A tryptophan on a helix was the most distinctive residue of this site on a Paenibacillus acyltransferase. A leucine sat beside it, with short strands and loops nearby.

Target sequence: MTAKWKRKIAGSIKRFLDYYTKDQTMDDKIAKLRKSGMTIGSNVFIYDSMFDAVYPWLITIGNHCTLTRTEILTHDDSLVLINGRRYVAPVNIGDYVFIGRGSIIMPGVTIGSRVIVGSGSIVTKDVADGSVVAGNPAKVIGTVDDVVRKREAGNQLIPYRMKSNLVENDEDEAIAMFVRSWKESNYKSWDLKAN

The binder was a nanobody of 118 residues, numbered sequentially along the chain rather than by an antibody scheme.

Starting sequence: QVQLQESGGGLVQPGGSLRLSCAASGSISSIITMGWYRQVPGKERELVATINIKGFTNFADSARGRFTISRGNAKNTVYLQMNNLKPEDTAVYYCWSKSLGPDGYQTWGQGTQVTVSS

A model of the two together, with the target as the first chain:
């Protein structure tokens, strides 16, 4: 069996195992990441993200964080062909951090607490507490408090809890109210007269 | 290799305070993070607080607002100041370090008992 065929068979086995063993809960996903060496706090949600497979123990994530299709890197080989050396540096993320889809966190970055990283951002430098950053390279564009005020002023927020129990004003009712309001705003002059 | 030595544990009444100290020796220049875990018999060790070489700190929710973590001037000592202690804080507290090395190894101290009891 040639090396090509071994890799092809291994690839097929991997796809099959991934389908049947894909983590069904966030708790299982987080447990696997901790076993790989990452330090991860409580109430963390990680969706379709990739972490540096070589040095996962250099990654620390605090509490109450959400990572969406995020890449976290802890090493950089850009100088290897020049001087035979690899850059290796830890990544630290605080509490109440949201990282938007498609963002990359570069080696050596410390992200504080109460931070929003906008989608598609390349974070190359430390991010102070309370900041909203975006872009490539990511730059401070505001504060979390400002985003909260803006969304509240626009009446764009509904109640939601990541694993919360349903309550009297539960998520289903809030969603129904939001959908109705959104339809009213977006169906302006559309005339659907019956006759 | 890194070696860690804890001190400062003991018995305290609810509402009281304790300060834990951890001194690192050996290959201390490779340490990137130090901190504290605690363990109640029959349970897994849980994170309490960490501090990295840049001074950035992480805390468990149960510790936030009551505990502080700091490094000494020589940067080979870490202190955990525990205020407003509760019976639920009773545990063995372990100093912990994470090092930048080929294996990315972790080091644990031997533990110091903290007991919060009236």
């Amino acid at each position: 069996m040639t090396a090509k065929w071994k890799r092809k068979i291994a690839g097929s086995i991997k796809r099959f195992l991934d389908y049947y063993t894909k983590d069904q809960t966030m708790d299982d996903k987080i447990a696997k990441l901790r076993k790989s060496g990452m330090t991860i706090g409580s109430n963390v949600f990680i969706y379709d993200s990739m972490f540096d497979a070589v040095y996962p123990w250099l990654i620390t994530i605090g509490n109450h964080c959400t990572l969406t299709r995020t890449e976290i890197l802890t090493h950089d080989d850009s100088l290897v062909l020049i001087n035979g050396r690899r850059y290796v540096a830890p990544v630290n993320i605080g509490d109440y951090v949201f990282i938007g889809r498609g963002s990359i966190i570069m080696p050596g970055v410390t992200i504080g607490s109460r931070v929003i990283v906008g989608s598609g951002s390349i974070v190359t430098k430390d991010v102070a507490d309370g900041s909203v950053v975006a872009g490539n390279p990511a730059k401070v564009i505001g504060t979390v408090d400002d985003v909260v005020r803006k969304r509240e002023a626009g009446n764009q927020l509904i109640p939601y809890r990541m694993k919360s129990n349903l309550v009297e004003n539960d998520e289903d009712e809030a969603i129904a109210m939001f959908v109705r309001s959104w339809k009213e705003s977006n169906y302006k002059s559309w005339d659907l007269k019956a006759n | 290799q890194v070696q860690l030595q804890e001190s400062g544990g003991g018995l305290v009444q609810p509402g009281g305070s304790l300060r834990l100290s951890c001194a690192a020796s050996g290959s201390i220049s490779s340490i990137i993070t130090m901190g504290w875990y605690r363990q109640v018999p029959g349970k897994e060790r849980e994170l309490v607080a960490t501090i990295n070489i840049k001074g950035f700190t992480n805390f468990a929710d149960s510790a936030r607002g009551r505990f502080t973590i700091s490094r000494g001037n020589a940067k080979n000592t870490v202190y955990l100041q525990m205020n407003n202690l509760k019976p639920e804080d009773t545990a063995v507290y372990y100093c912990w370090s994470k090092s930048l090395g080929p294996d990315g190894y972790q080091t644990w101290g031997q533990g110091t008992q903290v007991t919060v009891s009236s």

All structures and effects on binding were predicted by computer, and none was measured. Each mutant was made from, and compared with, the best binder so far, called the template. The starting nanobody had no reliable placement on the target.

## Mutant 1: L100S

L100S against the template in predicted binding: advantage to the template. A hydrophobic leucine in CDR3 became a small, polar serine. Neither version was docked with confidence, so no contact could explain the loss.

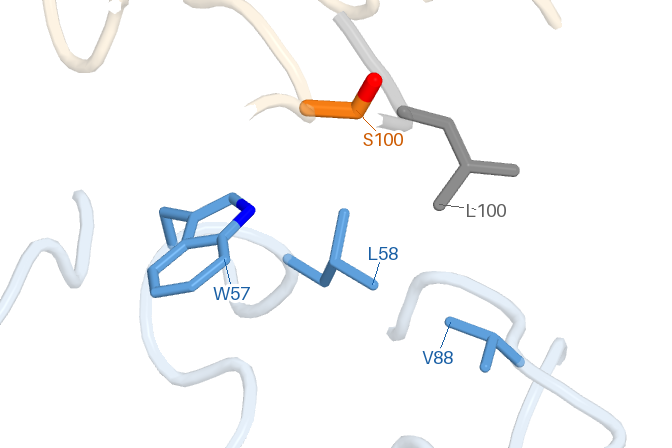
L100S, with the old side chain gray, the new one orange, and target W57, L58 and V88 blue. These views use one predicted model apiece and draw its polar contacts as dashes; the discussion ignores those that don't recur across predictions.

## Mutant 2: F56Q

F56Q made predicted binding weaker. An amide replaced an aromatic ring in CDR2, but the binder's position was uncertain before and after, leaving the cause open.

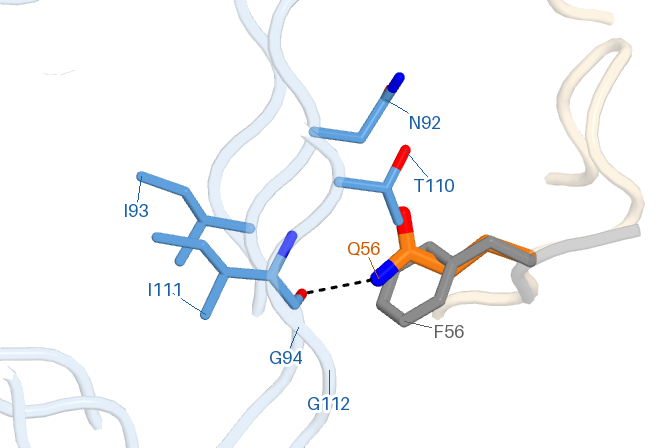
F56Q with target N92, I93, G94, T110, I111 and G112.

## Mutant 3: K54H

In modelled binding, K54H left the binder inferior to the template. This CDR2 mutation traded a long, positive side chain for a mostly neutral ring. Without a dependable pose, the role of charge could not be judged.

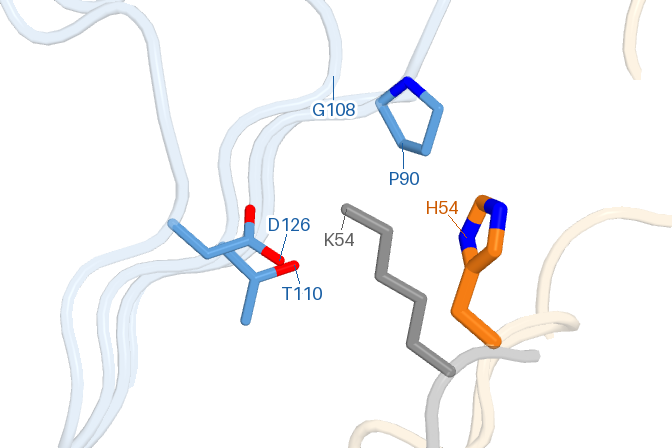
K54H with target P90, G108, T110 and D126.

## Mutant 4: N52T

When N52T was made, computed binding went down. Threonine brought a branched side chain and a hydroxyl to CDR2 in place of an amide, and there were no trustworthy contacts to compare.

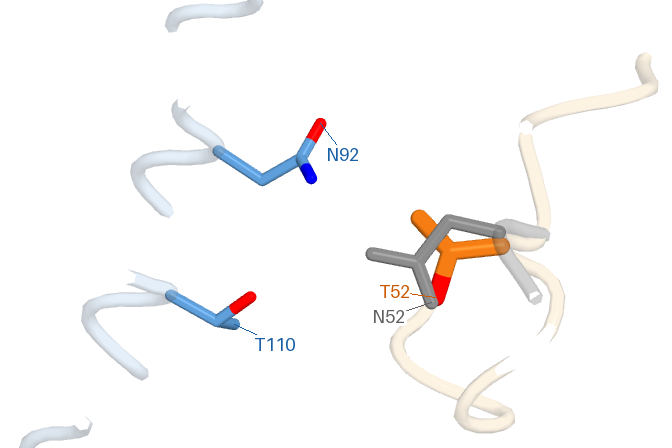
N52T with target N92 and T110.

## Mutant 5: K98W

With K98W, recognition of the target was expected to deteriorate. CDR3 lost a flexible, charged side chain and gained a bulky indole, while the binding arrangement stayed unresolved.

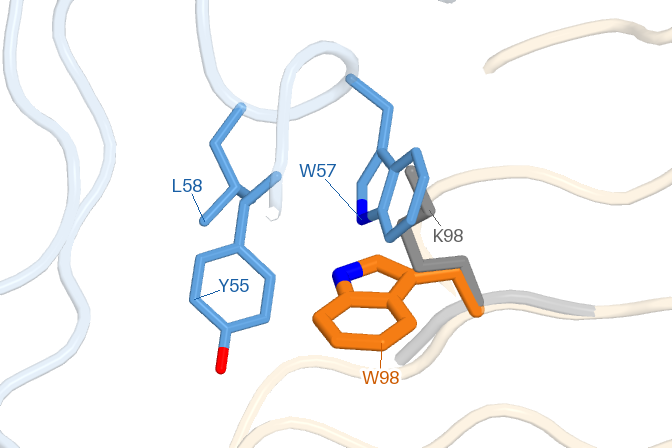
K98W with target Y55, W57 and L58, the old binder laid onto the new pose.

## Mutant 6: F56T+G104L

As a result of F56T+G104L, predicted affinity decreased. The pair removed a ring from CDR2 and added bulk at a CDR3 glycine. The docking remained doubtful, and neither mutation could be blamed individually.

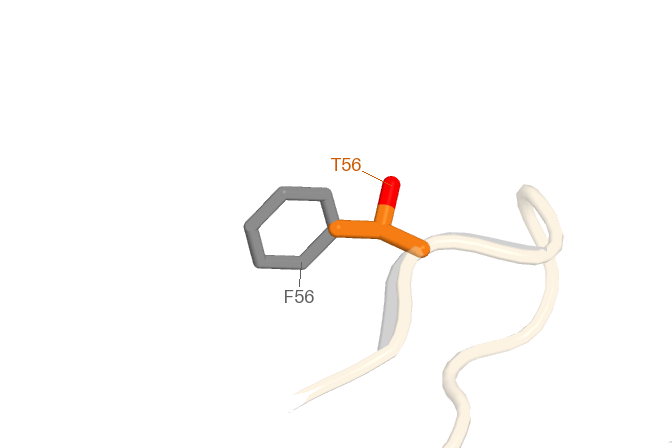
F56T, the old binder laid onto the new pose, with no target residue close enough to draw.

## Mutant 7: F59Q

F59Q against the template in computed binding: about a tie. Replacing this CDR2 phenylalanine with a polar residue did not settle the pose, and the mutation was not kept.

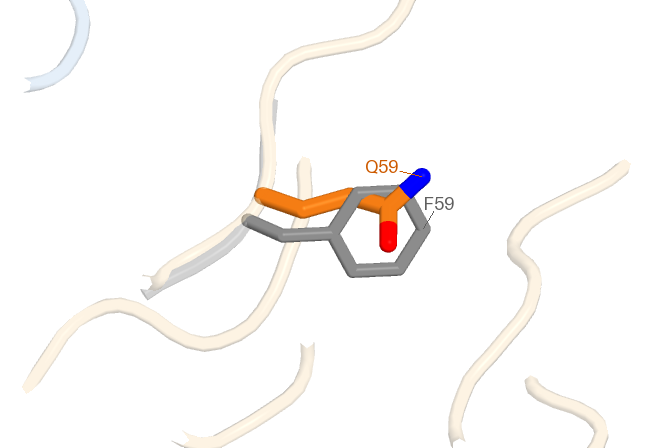
F59Q, with no target residue near enough to show.

## Mutant 8: F59L

F59L made little difference to predicted binding. Both glutamine and leucine had been tolerated here, suggesting that the ring contributed little, though no reliable complex supported the inference.

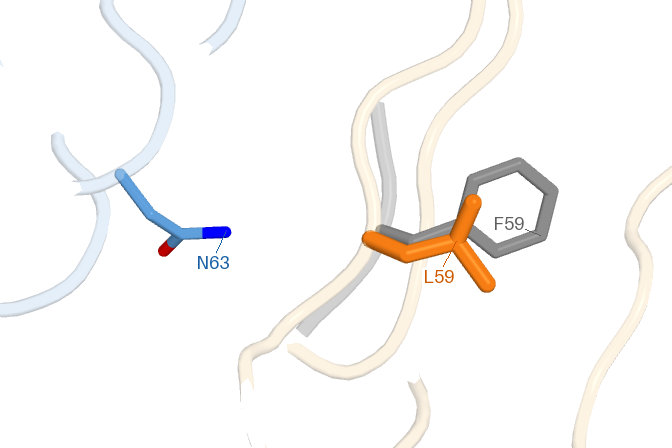
F59L with target N63.

## Mutant 9: Q106N

For binding the target, Q106N was predicted to be inferior to the template. It shortened a CDR3 amide side chain by one carbon, and the uncertain placement offered no explanation. The starting sequence was still the template.

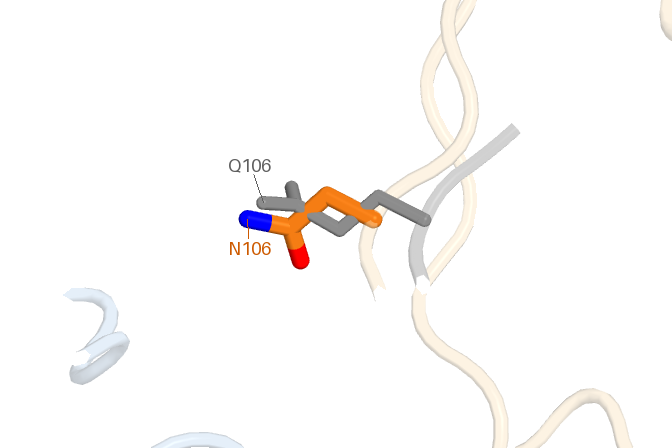
Q106N, with no target residue within drawing distance.

## Mutant 10: I32F

When I32F was made, predicted binding went up. The binder now had a confident pose, in which the new CDR1 phenylalanine rested against target W57 and L58 on the helix and P90 in a loop. These residues formed a nonpolar patch, and a broad hydrophobic ring plausibly helped seat the binder there. This mutant became the template.

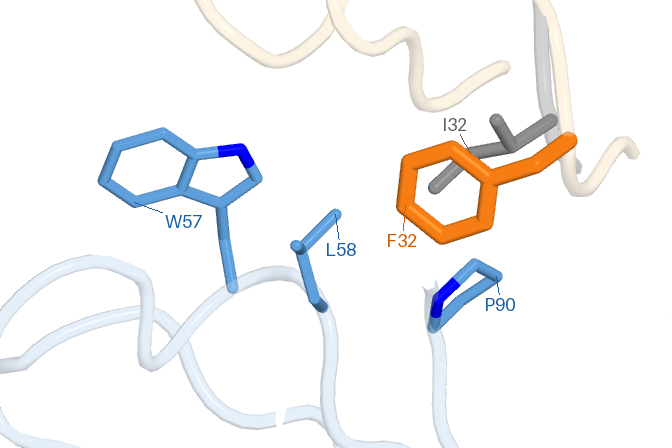
I32F with target W57, L58 and P90.

## Mutant 11: T33N+N58I

With T33N+N58I, recognition of the target was expected to improve. In CDR1, T33 had only grazed target N92, whereas N33 hydrogen-bonded to both T60 and N92 on the target's strands. In CDR2, N58 had brushed target T60, G62, I93, G94 and D95, whereas I58 packed against G62 and G94. The backbone of binder F59 also gained a hydrogen bond to target D95.

The asparagine probably reached polar partners that threonine could not, and the target's glycines, lacking side chains, may have let isoleucine lie close. The two contributions could not be separated, and both mutations were carried forward.

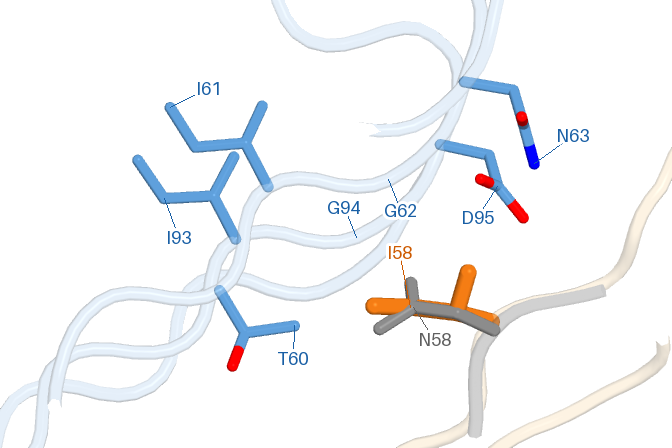
N58I with target T60, G62, G94, D95 and their neighbours.

## Mutant 12: F56A

As a result of F56A, computed affinity increased greatly. The CDR2 phenylalanine had lain against target T110, I111 and G112, while alanine made only glancing contact with N92 and T110. Elsewhere, binder W96 gained packing against target T39, and binder N33 lost its hydrogen bond to target N92.

Removing the ring may have let the rest of the binder settle more favorably. Ring removal was not enough in every setting, however: F56Q had fared worse, as had F56T alongside G104L. Those residues were larger and more polar than alanine, and were tried before the binder had a defined pose. F56A was kept.

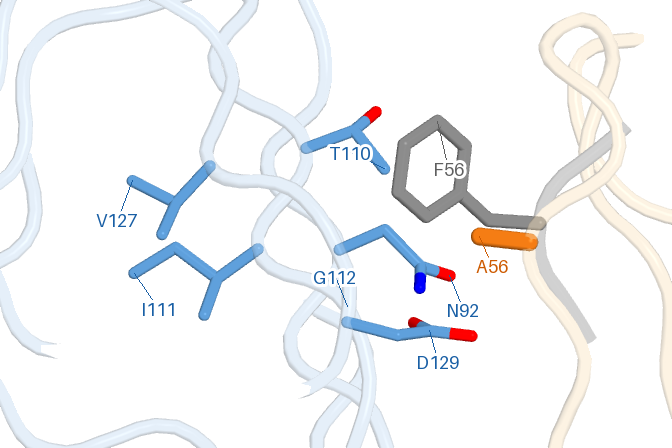
F56A with target N92, T110, I111, G112, V127 and D129.

## Mutant 13: G101A

G101A against the template in predicted binding: advantage to the mutant. The CDR3 glycine had made no consistent contact, and alanine only skimmed target W57, but neighbouring binder P102 now packed against that tryptophan. Alanine allows fewer backbone conformations than glycine, so the gain may have come from shaping the loop around the indole. G101A joined the template.

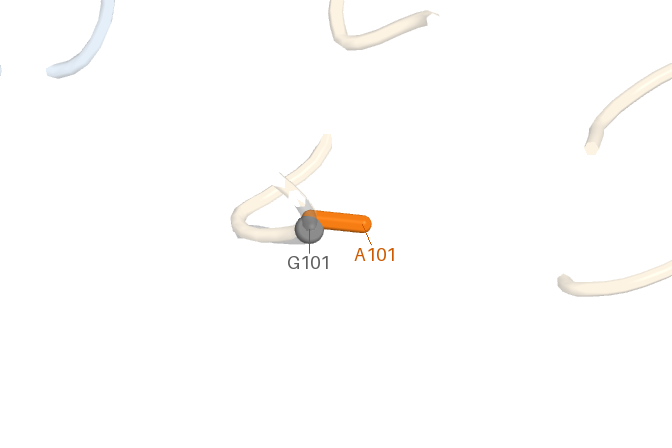
G101A, with no target residue close enough to draw.

## Mutant 14: Y105R

Y105R made predicted binding far weaker. Both tyrosine and arginine at this CDR3 position lay against target W57, but the surrounding contacts thinned. Binder K98 and P102 stopped packing against W57, and binder L100 lost its packing with target P90.

The flat tyrosine ring may have supported the loop in a way that a flexible, charged side chain could not. Repulsion from binder K98 was another possibility. The template retained Y105.

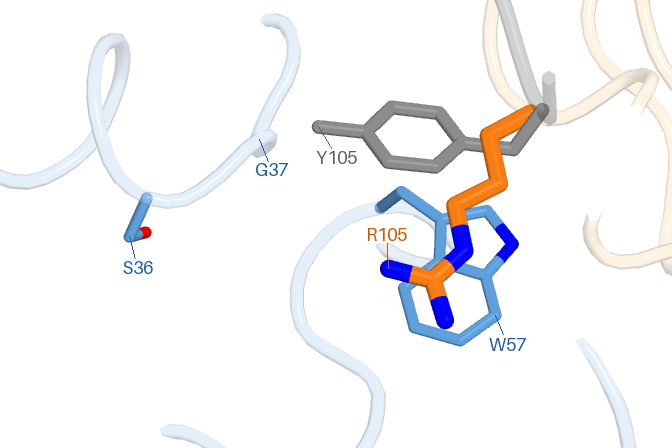
Y105R with target S36, G37 and W57.

## Mutant 15: F32E

In modelled binding, F32E left the binder far inferior to the template. Of the phenylalanine's packing partners, target W57, L58 and P90, glutamate kept only P90, and it added a hydrogen bond to target N92.

Other contacts rearranged. Binder N33 switched its hydrogen bond from target T60 to N92, and binder K98 switched from the backbone of target G37 to that of I59. Binder S99 lost its backbone bond to target W57, while framework R64 gained packing against target D95. The new contacts apparently could not repay the lost hydrophobic packing and the cost of placing a charge beside a nonpolar patch. F32 stayed.

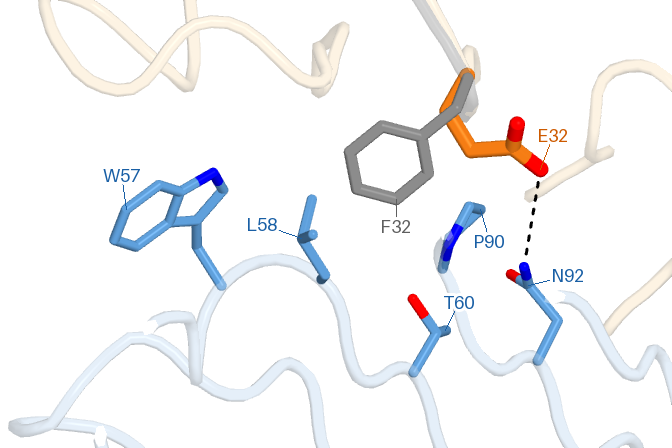
F32E with target W57, L58, T60, P90 and N92.

## Mutant 16: F59N+L100V

When F59N+L100V was made, computed binding went down sharply. Binder position 59 kept its backbone hydrogen bonds to target N63 and D95. In CDR3, leucine had spanned target L58 and P90, but the shorter valine reached only L58. Packing was also lost between binder I58 and target D95, binder R64 and target Y96, and binder W96 and target T39, although binder N33 regained its bond to target N92.

The shortened reach of valine was a plausible cause, since position 59 had tolerated earlier substitutions. Those were made in a different template, however, and neither mutation here was tested alone. Both were discarded.

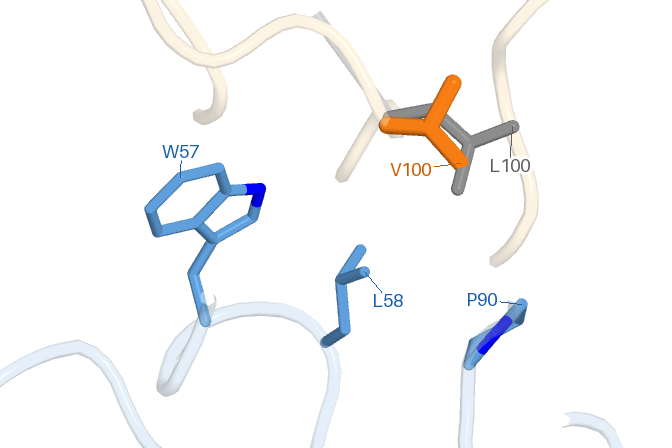
L100V with target W57, L58 and P90.

## Mutant 17: F32I

With F32I, recognition of the target was expected to continue roughly unaltered. Back at this CDR1 position, isoleucine packed against target L58 and P90 but lacked the ring's contact with W57. Binder N33 gained a hydrogen bond to target N92, and binder K98 exchanged its bond to the target G37 backbone for bonds to T60 and the I59 backbone. Binder L100 no longer packed against target P90.

Phenylalanine had beaten isoleucine in the starting sequence, so the intervening mutations had presumably made the interface less dependent on the ring. The template was left unchanged.

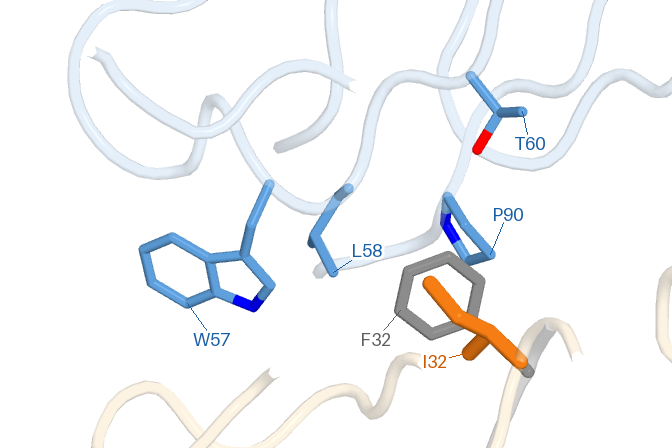
F32I with target W57, L58, T60 and P90.

## The resulting binder

The best design carried I32F+T33N+F56A+N58I+G101A. It had a confidently modelled interface and was predicted to bind far better than the start.

Final sequence: QVQLQESGGGLVQPGGSLRLSCAASGSISSIFNMGWYRQVPGKERELVATINIKGATIFADSARGRFTISRGNAKNTVYLQMNNLKPEDTAVYYCWSKSLAPDGYQTWGQGTQVTVSS

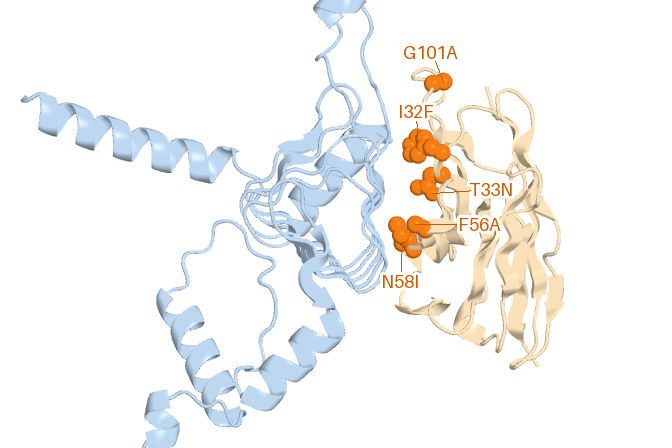
The whole final complex, with the target pale blue, the binder pale orange and the side chains that differ from the start as orange spheres.

## What the predictions favored

The predictions favored hydrophobic cover for target W57, L58 and P90. At binder position 32 this meant phenylalanine, or isoleucine once the other mutations were present. CDR3 surrounded target W57 with K98, P102, aromatic Y105 and the S99 backbone, while L100 reached target L58 and P90 and W96 rested on target T39. Alanine was preferred to glycine at binder position 101.

Along the neighbouring strands and loops, the favored binder had a small alanine at 56, together with the pairing of a hydrogen-bonding asparagine at 33 and a nonpolar isoleucine at 58. Polar contacts completed the model: binder N52 bonded to target T110, binder D61 to target H64, and the binder F59 backbone to target N63 and D95. Binder K54 and R64 formed salt bridges with target D126 and D95, respectively, though neither was mutated after the pose had emerged.

The changes to avoid were a negative charge at binder position 32, arginine in place of Y105, and the combination F59N+L100V. Added hydrogen bonds were an unreliable guide by themselves, whereas every large predicted loss came with reduced packing on the target's nonpolar patch.